Student: The target is a PqqD family protein from bacteria. Its sequence is: METIDTILDFLRREGRLTELAVSPSGFVFDPRSGQSYTLNPTGVFFLTQLRDGGDAATAASAAAEQFGVSCALTRGAVEGFVRQLKRVLA
The starting binder, a minibinder of 86 residues, is: GDEALVQSVVDFLDVIEQLSDRKVARYLPAVLRQFRIQKRIVEELKRRAPAGAAEAERYLNEAKDEIVAAVAAAGGSVTADDLGLN

Co-folded model of the target and the binder:
């Protein structure tokens, strides 16, 4: 099974995270594919953290603080988010 | 709702403003495809909710100006046909 760190390394090496344009409302445009996506506030937060070079553990901790939820929940959420990024962007 | 349609055009302008001139020019076919989608949203607003359509049209025109300027900076040009204007 591919680790979250391996997925992030691939996406970063391919420039995929920095290539996206993200609005505060959650509209995301991928100029490489021409596709657009809508993210909820949690997804916008994760994408921003990961684009800025943060690892998944840091993004999860920041989200727990930001949204007032347990870190256990946000660890699972960021893992699911990163796997979905792979499905959509790779 | 009608508010979501206006927000779509606002979001499009925001993402165009985030892209560098070089990225707009590099990915122009995808940018133009999205522009034409947003143009259709404005046309729908004109039919459904004319009071909000003027605002959305201003945002669409700002995005158009940004696209034209970015392509010009890269040494190219964008036609009215590219933008679906005529």
């Amino acid at each position: 099974m591919e680790t979250i760190d391996t997925i992030l390394d691939f996406l970063r090496r391919e420039g995929r995270l920095t290539e996206l344009a993200v609005s505060p409302s959650g509209f995301v445009f991928d100029p490489r594919s021409g596709q657009s996506y809508t993210l909820n506030p949690t997804g916008v937060f994760f994408l921003t953290q990961l684009r800025d070079g943060g690892d998944a553990a840091t993004a999860a901790s920041a989200a727990a603080e930001q949204f007032g939820v347990s870190c256990a929940l946000t660890r699972g959420a960021v893992e699911g988010f990163v796997r979905q990024l792979k499905r959509v962007l790779a | 709702g009608d508010e979501a349609l206006v927000q779509s055009v606002v979001d499009f302008l925001d993402v165009i403003e985030q892209l560098s001139d070089r990225k707009v020019a590099r990915y122009l076919p995808a940018v133009l495809r999205q522009f034409r989608i947003q143009k259709r949203i404005v046309e729908e607003l004109k039919r459904r909710a004319p009071a909000g359509a003027a605002e959305a049209e201003r945002y669409l025109n700002e995005a158009k100006d940004e696209i034209v300027a970015a392509v010009a900076a890269a040494g190219g040009s964008v036609t009215a046909d590219d933008l679906g204007l005529n």
No laboratory assay stands behind any of this: the structures and the effects on binding are all a model's predictions. The first step is Q34L. Q34 sits in the binder's helix 2 and packs against F29, on a strand of the target. What does the mutation do?

Tutor: Predicted affinity increases, so Q34L is carried forward into the running best. L34 keeps the contact with the target's F29 and adds one with F27. A likely reason is that a greasy leucine suits two aromatic rings better than a polar glutamine does.

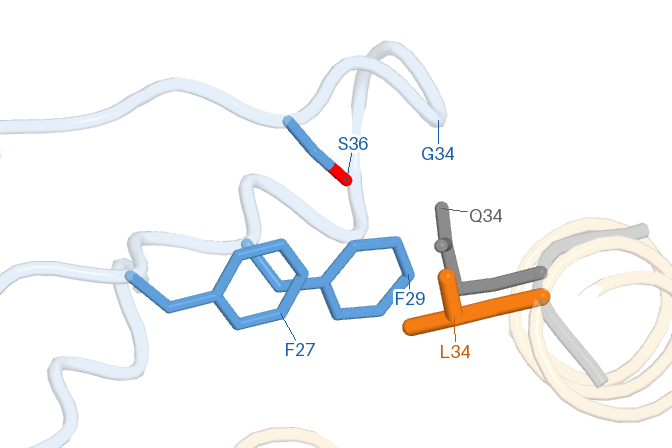
Close-up of Q34L, with the old side chain in gray, the new one in orange and target residues F27, F29, G34 and S36 in blue. Only one of the repeated predictions is pictured each time, with dashes for its possible hydrogen bonds; the text follows the consensus of the predictions, so the two can differ.

Student: Next comes L19V. L19 lies in the loop between the binder's helices 1 and 2, and touches the target's A21 and F29. How does valine do there?

Tutor: It ranks worse, and the running best keeps L19. The model gives no reliable placement for this variant, so its new contacts can't be read. Valine is smaller than leucine, which probably leaves less surface to cover A21 and F29.

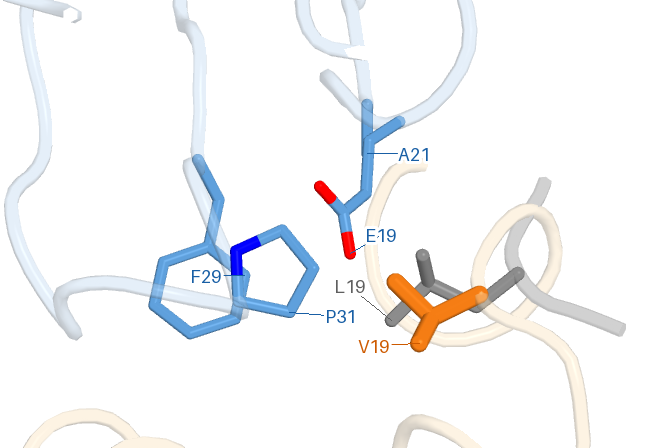
Close-up of L19V, with target residues E19, A21, F29 and P31 drawn.

Student: The third step combines V15F, L19Y and K23R. V15, in helix 1, packs on the target's A21, F27 and F29. L19 touches A21 and F29, and K23, in helix 2, hydrogen-bonds to the backbone of the target's T18. What happens?

Tutor: The triple variant is predicted to bind far worse, and none of it is kept. Again the complex has no dependable pose. F15 and Y19 are both bulkier than the residues they replace, so crowding is a possible cause, but the three mutations can't be separated.

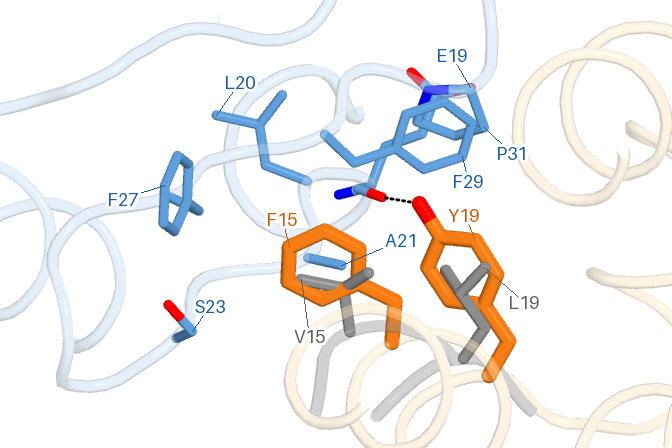
Close-up of V15F and L19Y, with target residues E19, L20, A21, S23, F27, F29 and P31 drawn.

Student: Now L13E in helix 1, L45F in helix 2 and E66H in helix 3, all together. None of the old residues has a steady contact with the target. Does the change matter?

Tutor: Predicted affinity is higher, and all three mutations join the running best. The contacts don't explain why. The new residues don't touch the target either, and the interface even thins a little: Q18 no longer packs on V22, L19 loses A21 and L34 loses F27. No single mutation can be given the credit.

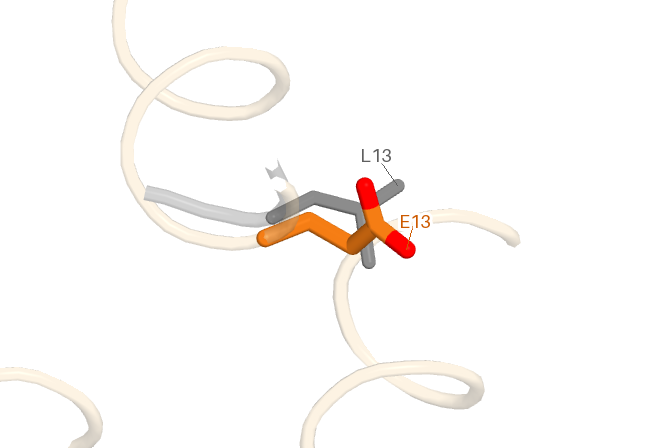
Close-up of L13E, with no target residue close enough to be drawn.

Student: Then Q18W, alone. Q18, in helix 1, packs on the target's A21, and its side chain hydrogen-bonds to the backbone of V22. What does tryptophan do in its place?

Tutor: Predicted affinity decreases sharply, so Q18 stays. W18 still packs on A21 and reaches the target's R51, but the hydrogen bond to V22 is gone. Nearby, V15 gains V22 and L19 regains A21, while D14 loses S23. The new contacts don't make up for the change, perhaps because so large a side chain fits poorly where a mid-sized polar one sat.

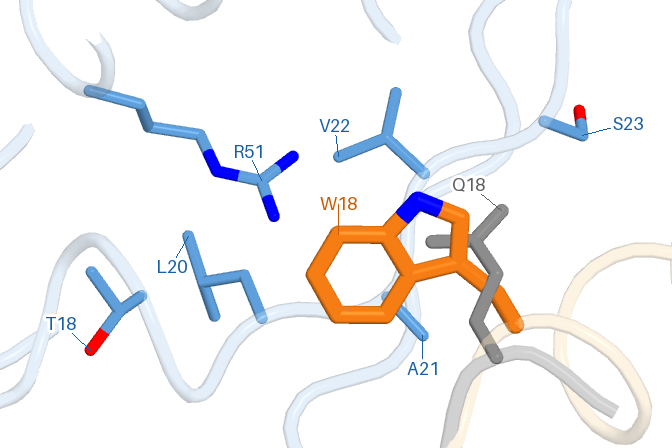
Close-up of Q18W, with target residues T18, L20, A21, V22, S23 and R51 drawn.

Student: The next mutation is D11S. D11, in helix 1, hydrogen-bonds to the target's S23 and S25 and packs on S23 and F27. Is serine enough?

Tutor: It ranks worse, and D11 remains. S11 keeps the hydrogen bond to S25 and the packing on F27, but loses both contacts with S23. Serine is shorter and uncharged, which may be why it holds fewer of the target's serines.

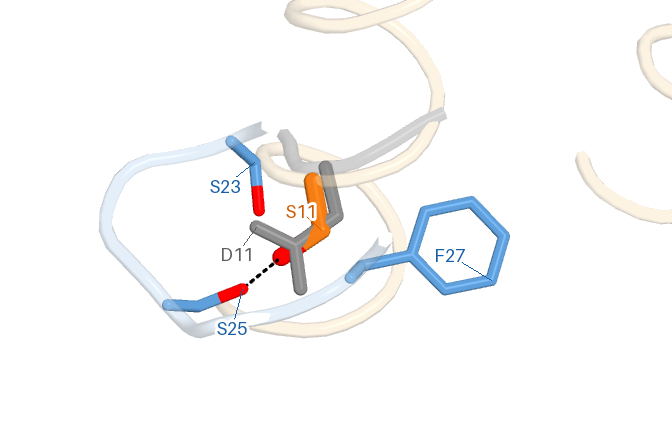
Close-up of D11S, with target residues S23, S25 and F27 drawn.

Student: K23F is next, by itself. In the running best, K23 still hydrogen-bonds to the backbone of the target's T18. How does phenylalanine compare?

Tutor: Much worse, by prediction, so it is dropped. The model can't place this variant reliably. Phenylalanine can't make the lysine's side-chain hydrogen bond, and it brings a bulky ring; either could contribute.

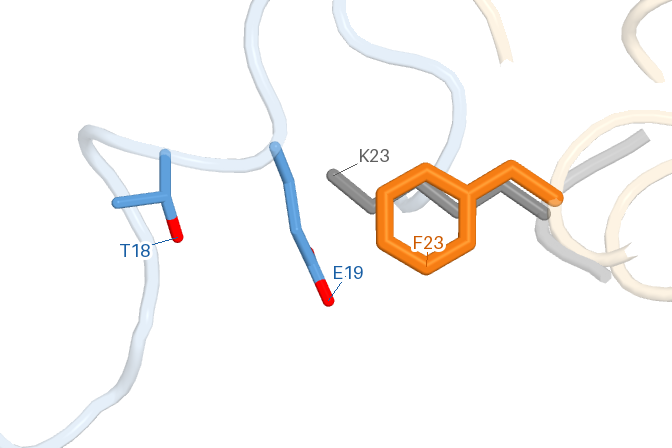
Close-up of K23F, with target residues T18 and E19 drawn.

Student: Back to position 34, with L34P. L34 now packs on the target's F29. What does proline do?

Tutor: The variant is predicted to bind far worse, and L34 stays. No trustworthy pose comes out. Proline tends to disrupt helices, so the likely problem is damage to helix 2 as well as the loss of leucine's side chain.

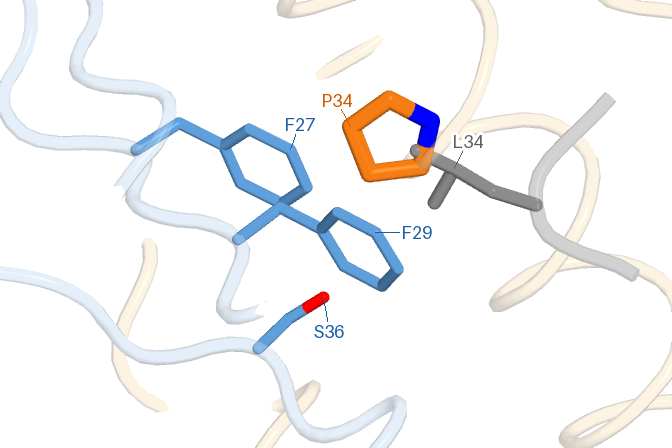
Close-up of L34P, with target residues F27, F29 and S36 drawn.

Student: This step joins V9I in helix 1 with D21N and K23L in helix 2. V9 and D21 have no steady target contact, while K23 bonds to the backbone of T18. What is the result?

Tutor: Predicted affinity increases, and all three mutations enter the running best. L23 gives up the hydrogen bond to T18 and packs on the target's E19 instead. I9 and N21 still touch nothing on the target, and D14 loses S23. Leucine is more compact than phenylalanine, which may be why this site accepts it, but the gain belongs to the trio as a whole.

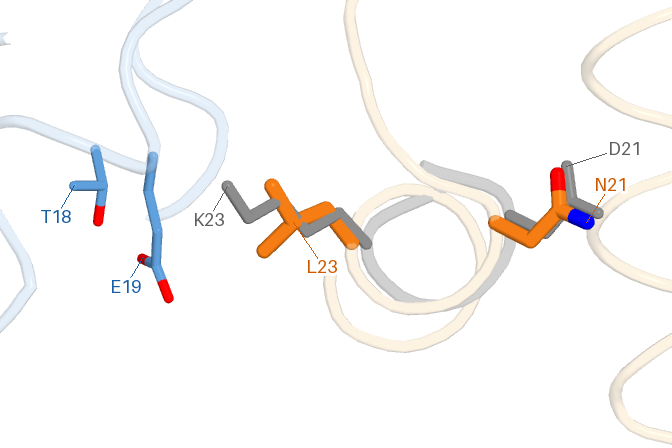
Close-up of K23L and D21N, with target residues T18 and E19 drawn.

Student: Next are A4E in helix 1, A25E in helix 2 and E55K in helix 3. None of the three touches the target steadily. Where does the variant rank?

Tutor: Worse than the running best, which is unchanged. The new residues make no contact, yet D11 loses its hydrogen bond to S23 and its packing on F27, and F12 also loses F27, while V15 gains S23. How distant mutations would cause that isn't clear from the contacts.

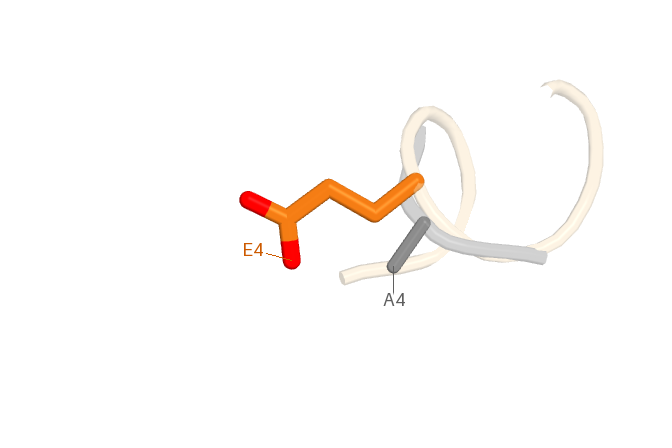
Close-up of A4E, with no target residue close enough to be drawn.

Student: Now Q18W returns with Y27A and V31I. Q18 has its contacts with A21 and V22. Y27, in helix 2, hydrogen-bonds to the target's E19 and packs on P31 and R32. V31 only grazes F29. What does the model say?

Tutor: Predicted affinity is far lower, and nothing is kept. The pose is too uncertain to read. Q18W is also costly alone, so it may account for much of the drop; A27, which is too small to replace tyrosine's contacts, may add to it.

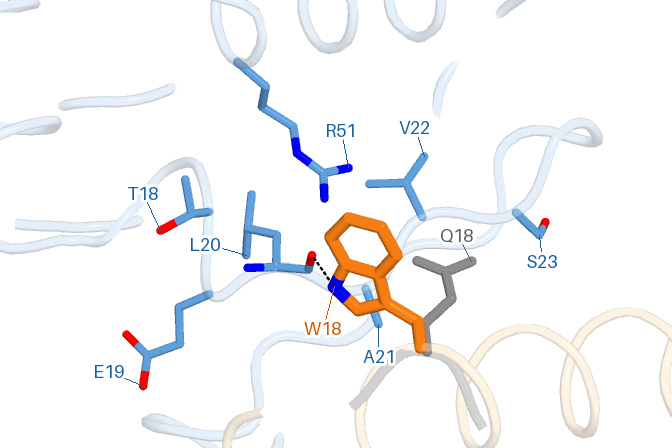
Close-up of Q18W, with target residues T18, E19, L20, A21, V22, S23 and R51 drawn.

Student: Another triple follows: V15L, L23R and Y27E. V15 packs on A21, F27 and F29, L23 on E19, and Y27 has the same contacts as before. How does it fare?

Tutor: It ranks far worse and is set aside, again without a usable pose. E27 would bring a negative charge near the target's own E19, a plausible source of repulsion. The separate effects of L15 and R23 remain unknown.

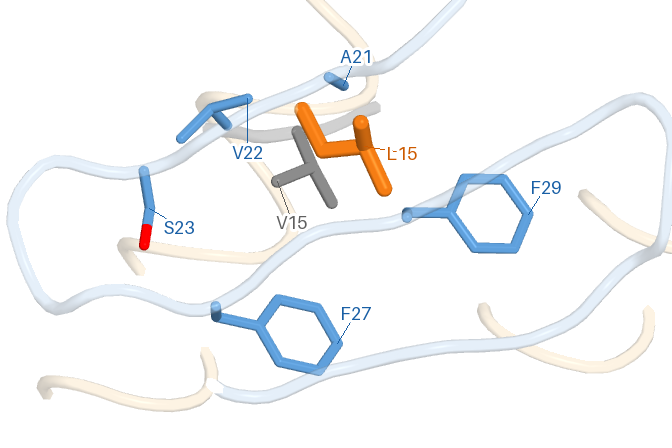
Close-up of V15L, the variant laid onto the earlier design's pose, with target residues A21, V22, S23, F27 and F29 drawn.

Student: And D11E, Q18N and L23E together? D11 bonds to S23 and S25 and packs on F27, Q18 holds A21 and V22, and L23 packs on E19.

Tutor: This one also falls far behind in predicted binding, so the running best stands. No contacts can be read with confidence. E23 would put like charges close together at the target's E19, which may hurt, but the step doesn't isolate it from the changes in side-chain length at 11 and 18.

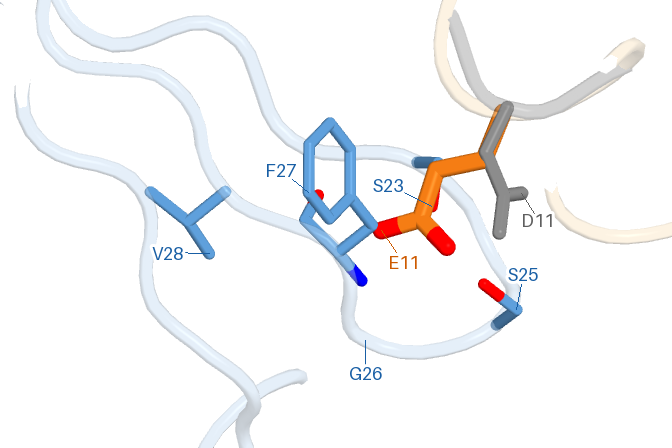
Close-up of D11E, the variant laid onto the earlier design's pose, with target residues S23, S25, G26, F27 and V28 drawn.

Student: Q38M is a single mutation in helix 2, where Q38 has no steady contact with the target. Does it change anything?

Tutor: Yes, predicted affinity decreases, and Q38 is retained. M38 doesn't touch the target either. Elsewhere V15 gains V22 and S23, D11 loses its hydrogen bond to S23, and F12 loses F27. The contacts don't show why a change at 38 would do this.

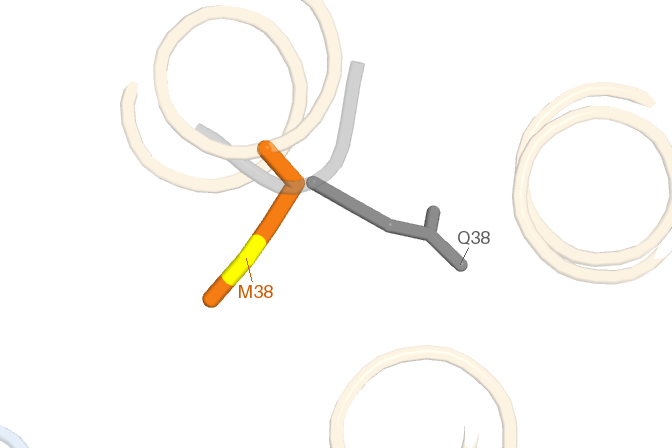
Close-up of Q38M, with no target residue close enough to be drawn.

Student: D82E swaps one acid for a longer one in a loop near the binder's C-terminus, away from the target. What is its effect?

Tutor: It is predicted to bind worse, and D82 stays. E82 makes no target contact, and the interface shifts just as it does with Q38M. The cause is again unexplained.

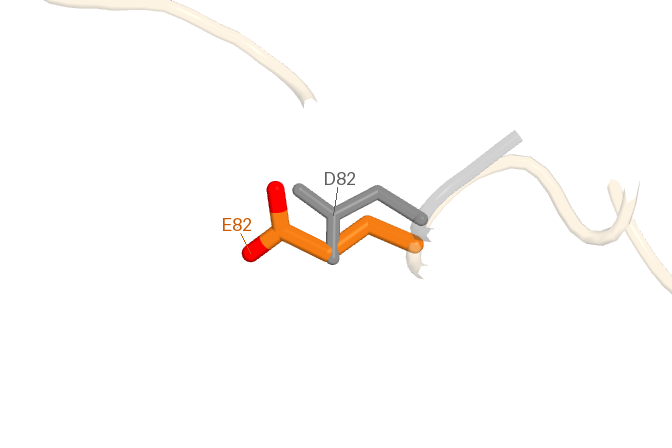
Close-up of D82E, with no target residue close enough to be drawn.

Student: S77E places a negative charge in the same loop region, where S77 touches nothing on the target. And here?

Tutor: The variant ranks below the running best and isn't adopted. E77 stays clear of the target, and the same shift at V15, D11 and F12 appears once more, with no evident link to the mutation.

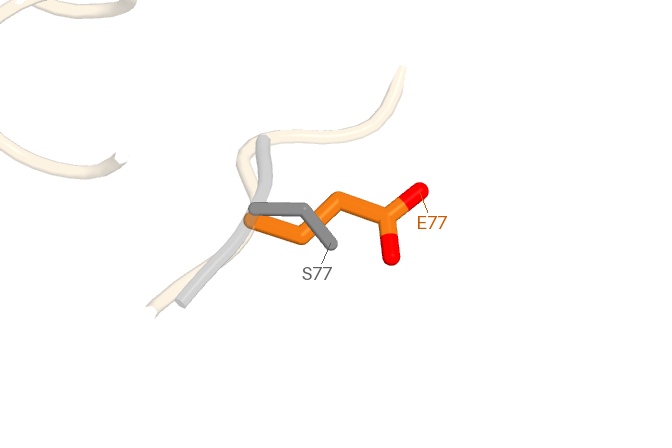
Close-up of S77E, with no target residue close enough to be drawn.

Student: The next step is L23E, L34Q and F45L. L23 packs on the target's E19, L34 on F29, and F45 on nothing in the target. What comes of it?

Tutor: Predicted affinity drops heavily, and all three are rejected. Q34 still packs on F29, but E23 has no steady contact, and L19 loses P31. The shift at V15, D11 and F12 recurs too. Like charges at E23 and the target's E19 may contribute, though the three effects can't be split.

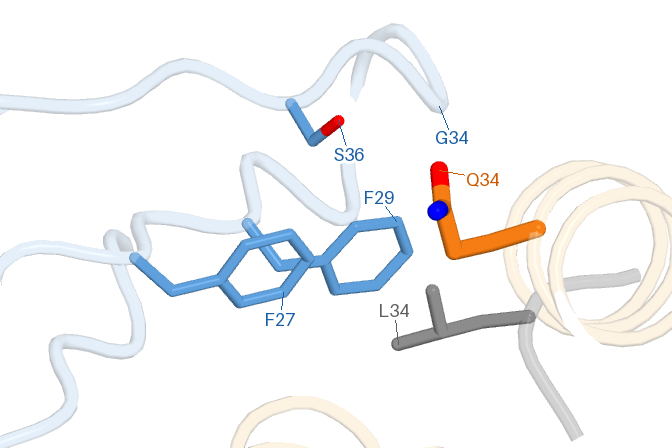
Close-up of L34Q, with target residues F27, F29, G34 and S36 drawn.

Student: Which design is best overall?

Tutor: The one carrying Q34L, L13E, L45F, E66H, V9I, D21N and K23L. Its predicted affinity is far higher than the starting design's. Its sequence is: GDEALVQSIVDFEDVIEQLSNRLVARYLPAVLRLFRIQKRIVEEFKRRAPAGAAEAERYLNEAKDHIVAAVAAAGGSVTADDLGLN

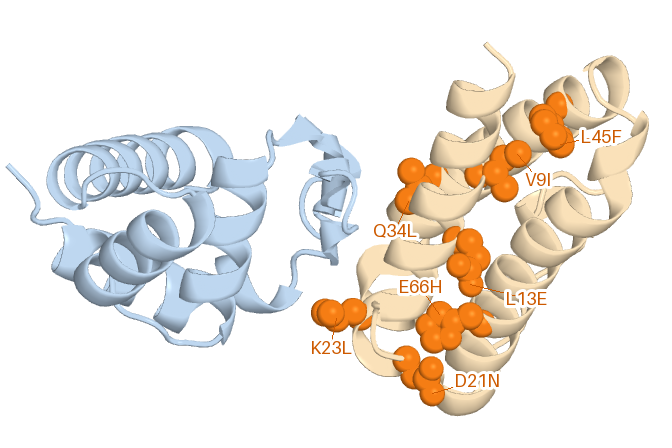
The whole final complex, with the target in pale blue, the binder in pale orange and the side chains that differ from the start as orange spheres.

Student: So what does this target want from a binder?

Tutor: The predictions favor a greasy patch edged with polar groups. At 34, leucine suits the target's F29 better than glutamine, and proline should be avoided. At 19, leucine beats the smaller valine; tyrosine fails only in company. V15 covers A21, F27 and F29, and the larger side chains tried there also lose only within groups, so keeping valine is the cautious choice.

Around that patch, D11 should stay a short acid that can bond to S23 and S25: serine alone is worse, and glutamate is tested only in a losing group. Q18 should keep its mid-sized amide for A21 and V22, since tryptophan alone is very costly. At 23, beside E19, leucine belongs to a winning trio, while phenylalanine alone does badly; glutamate and arginine appear only in losing groups. Y27 bonds to E19 and packs on P31 and R32, so it looks worth keeping, though no step tests it alone.

Finally, residues far from the target aren't free to change. Q38M, D82E and S77E each lower predicted affinity, while the trio at 13, 45 and 66 raises it, and the contacts explain neither.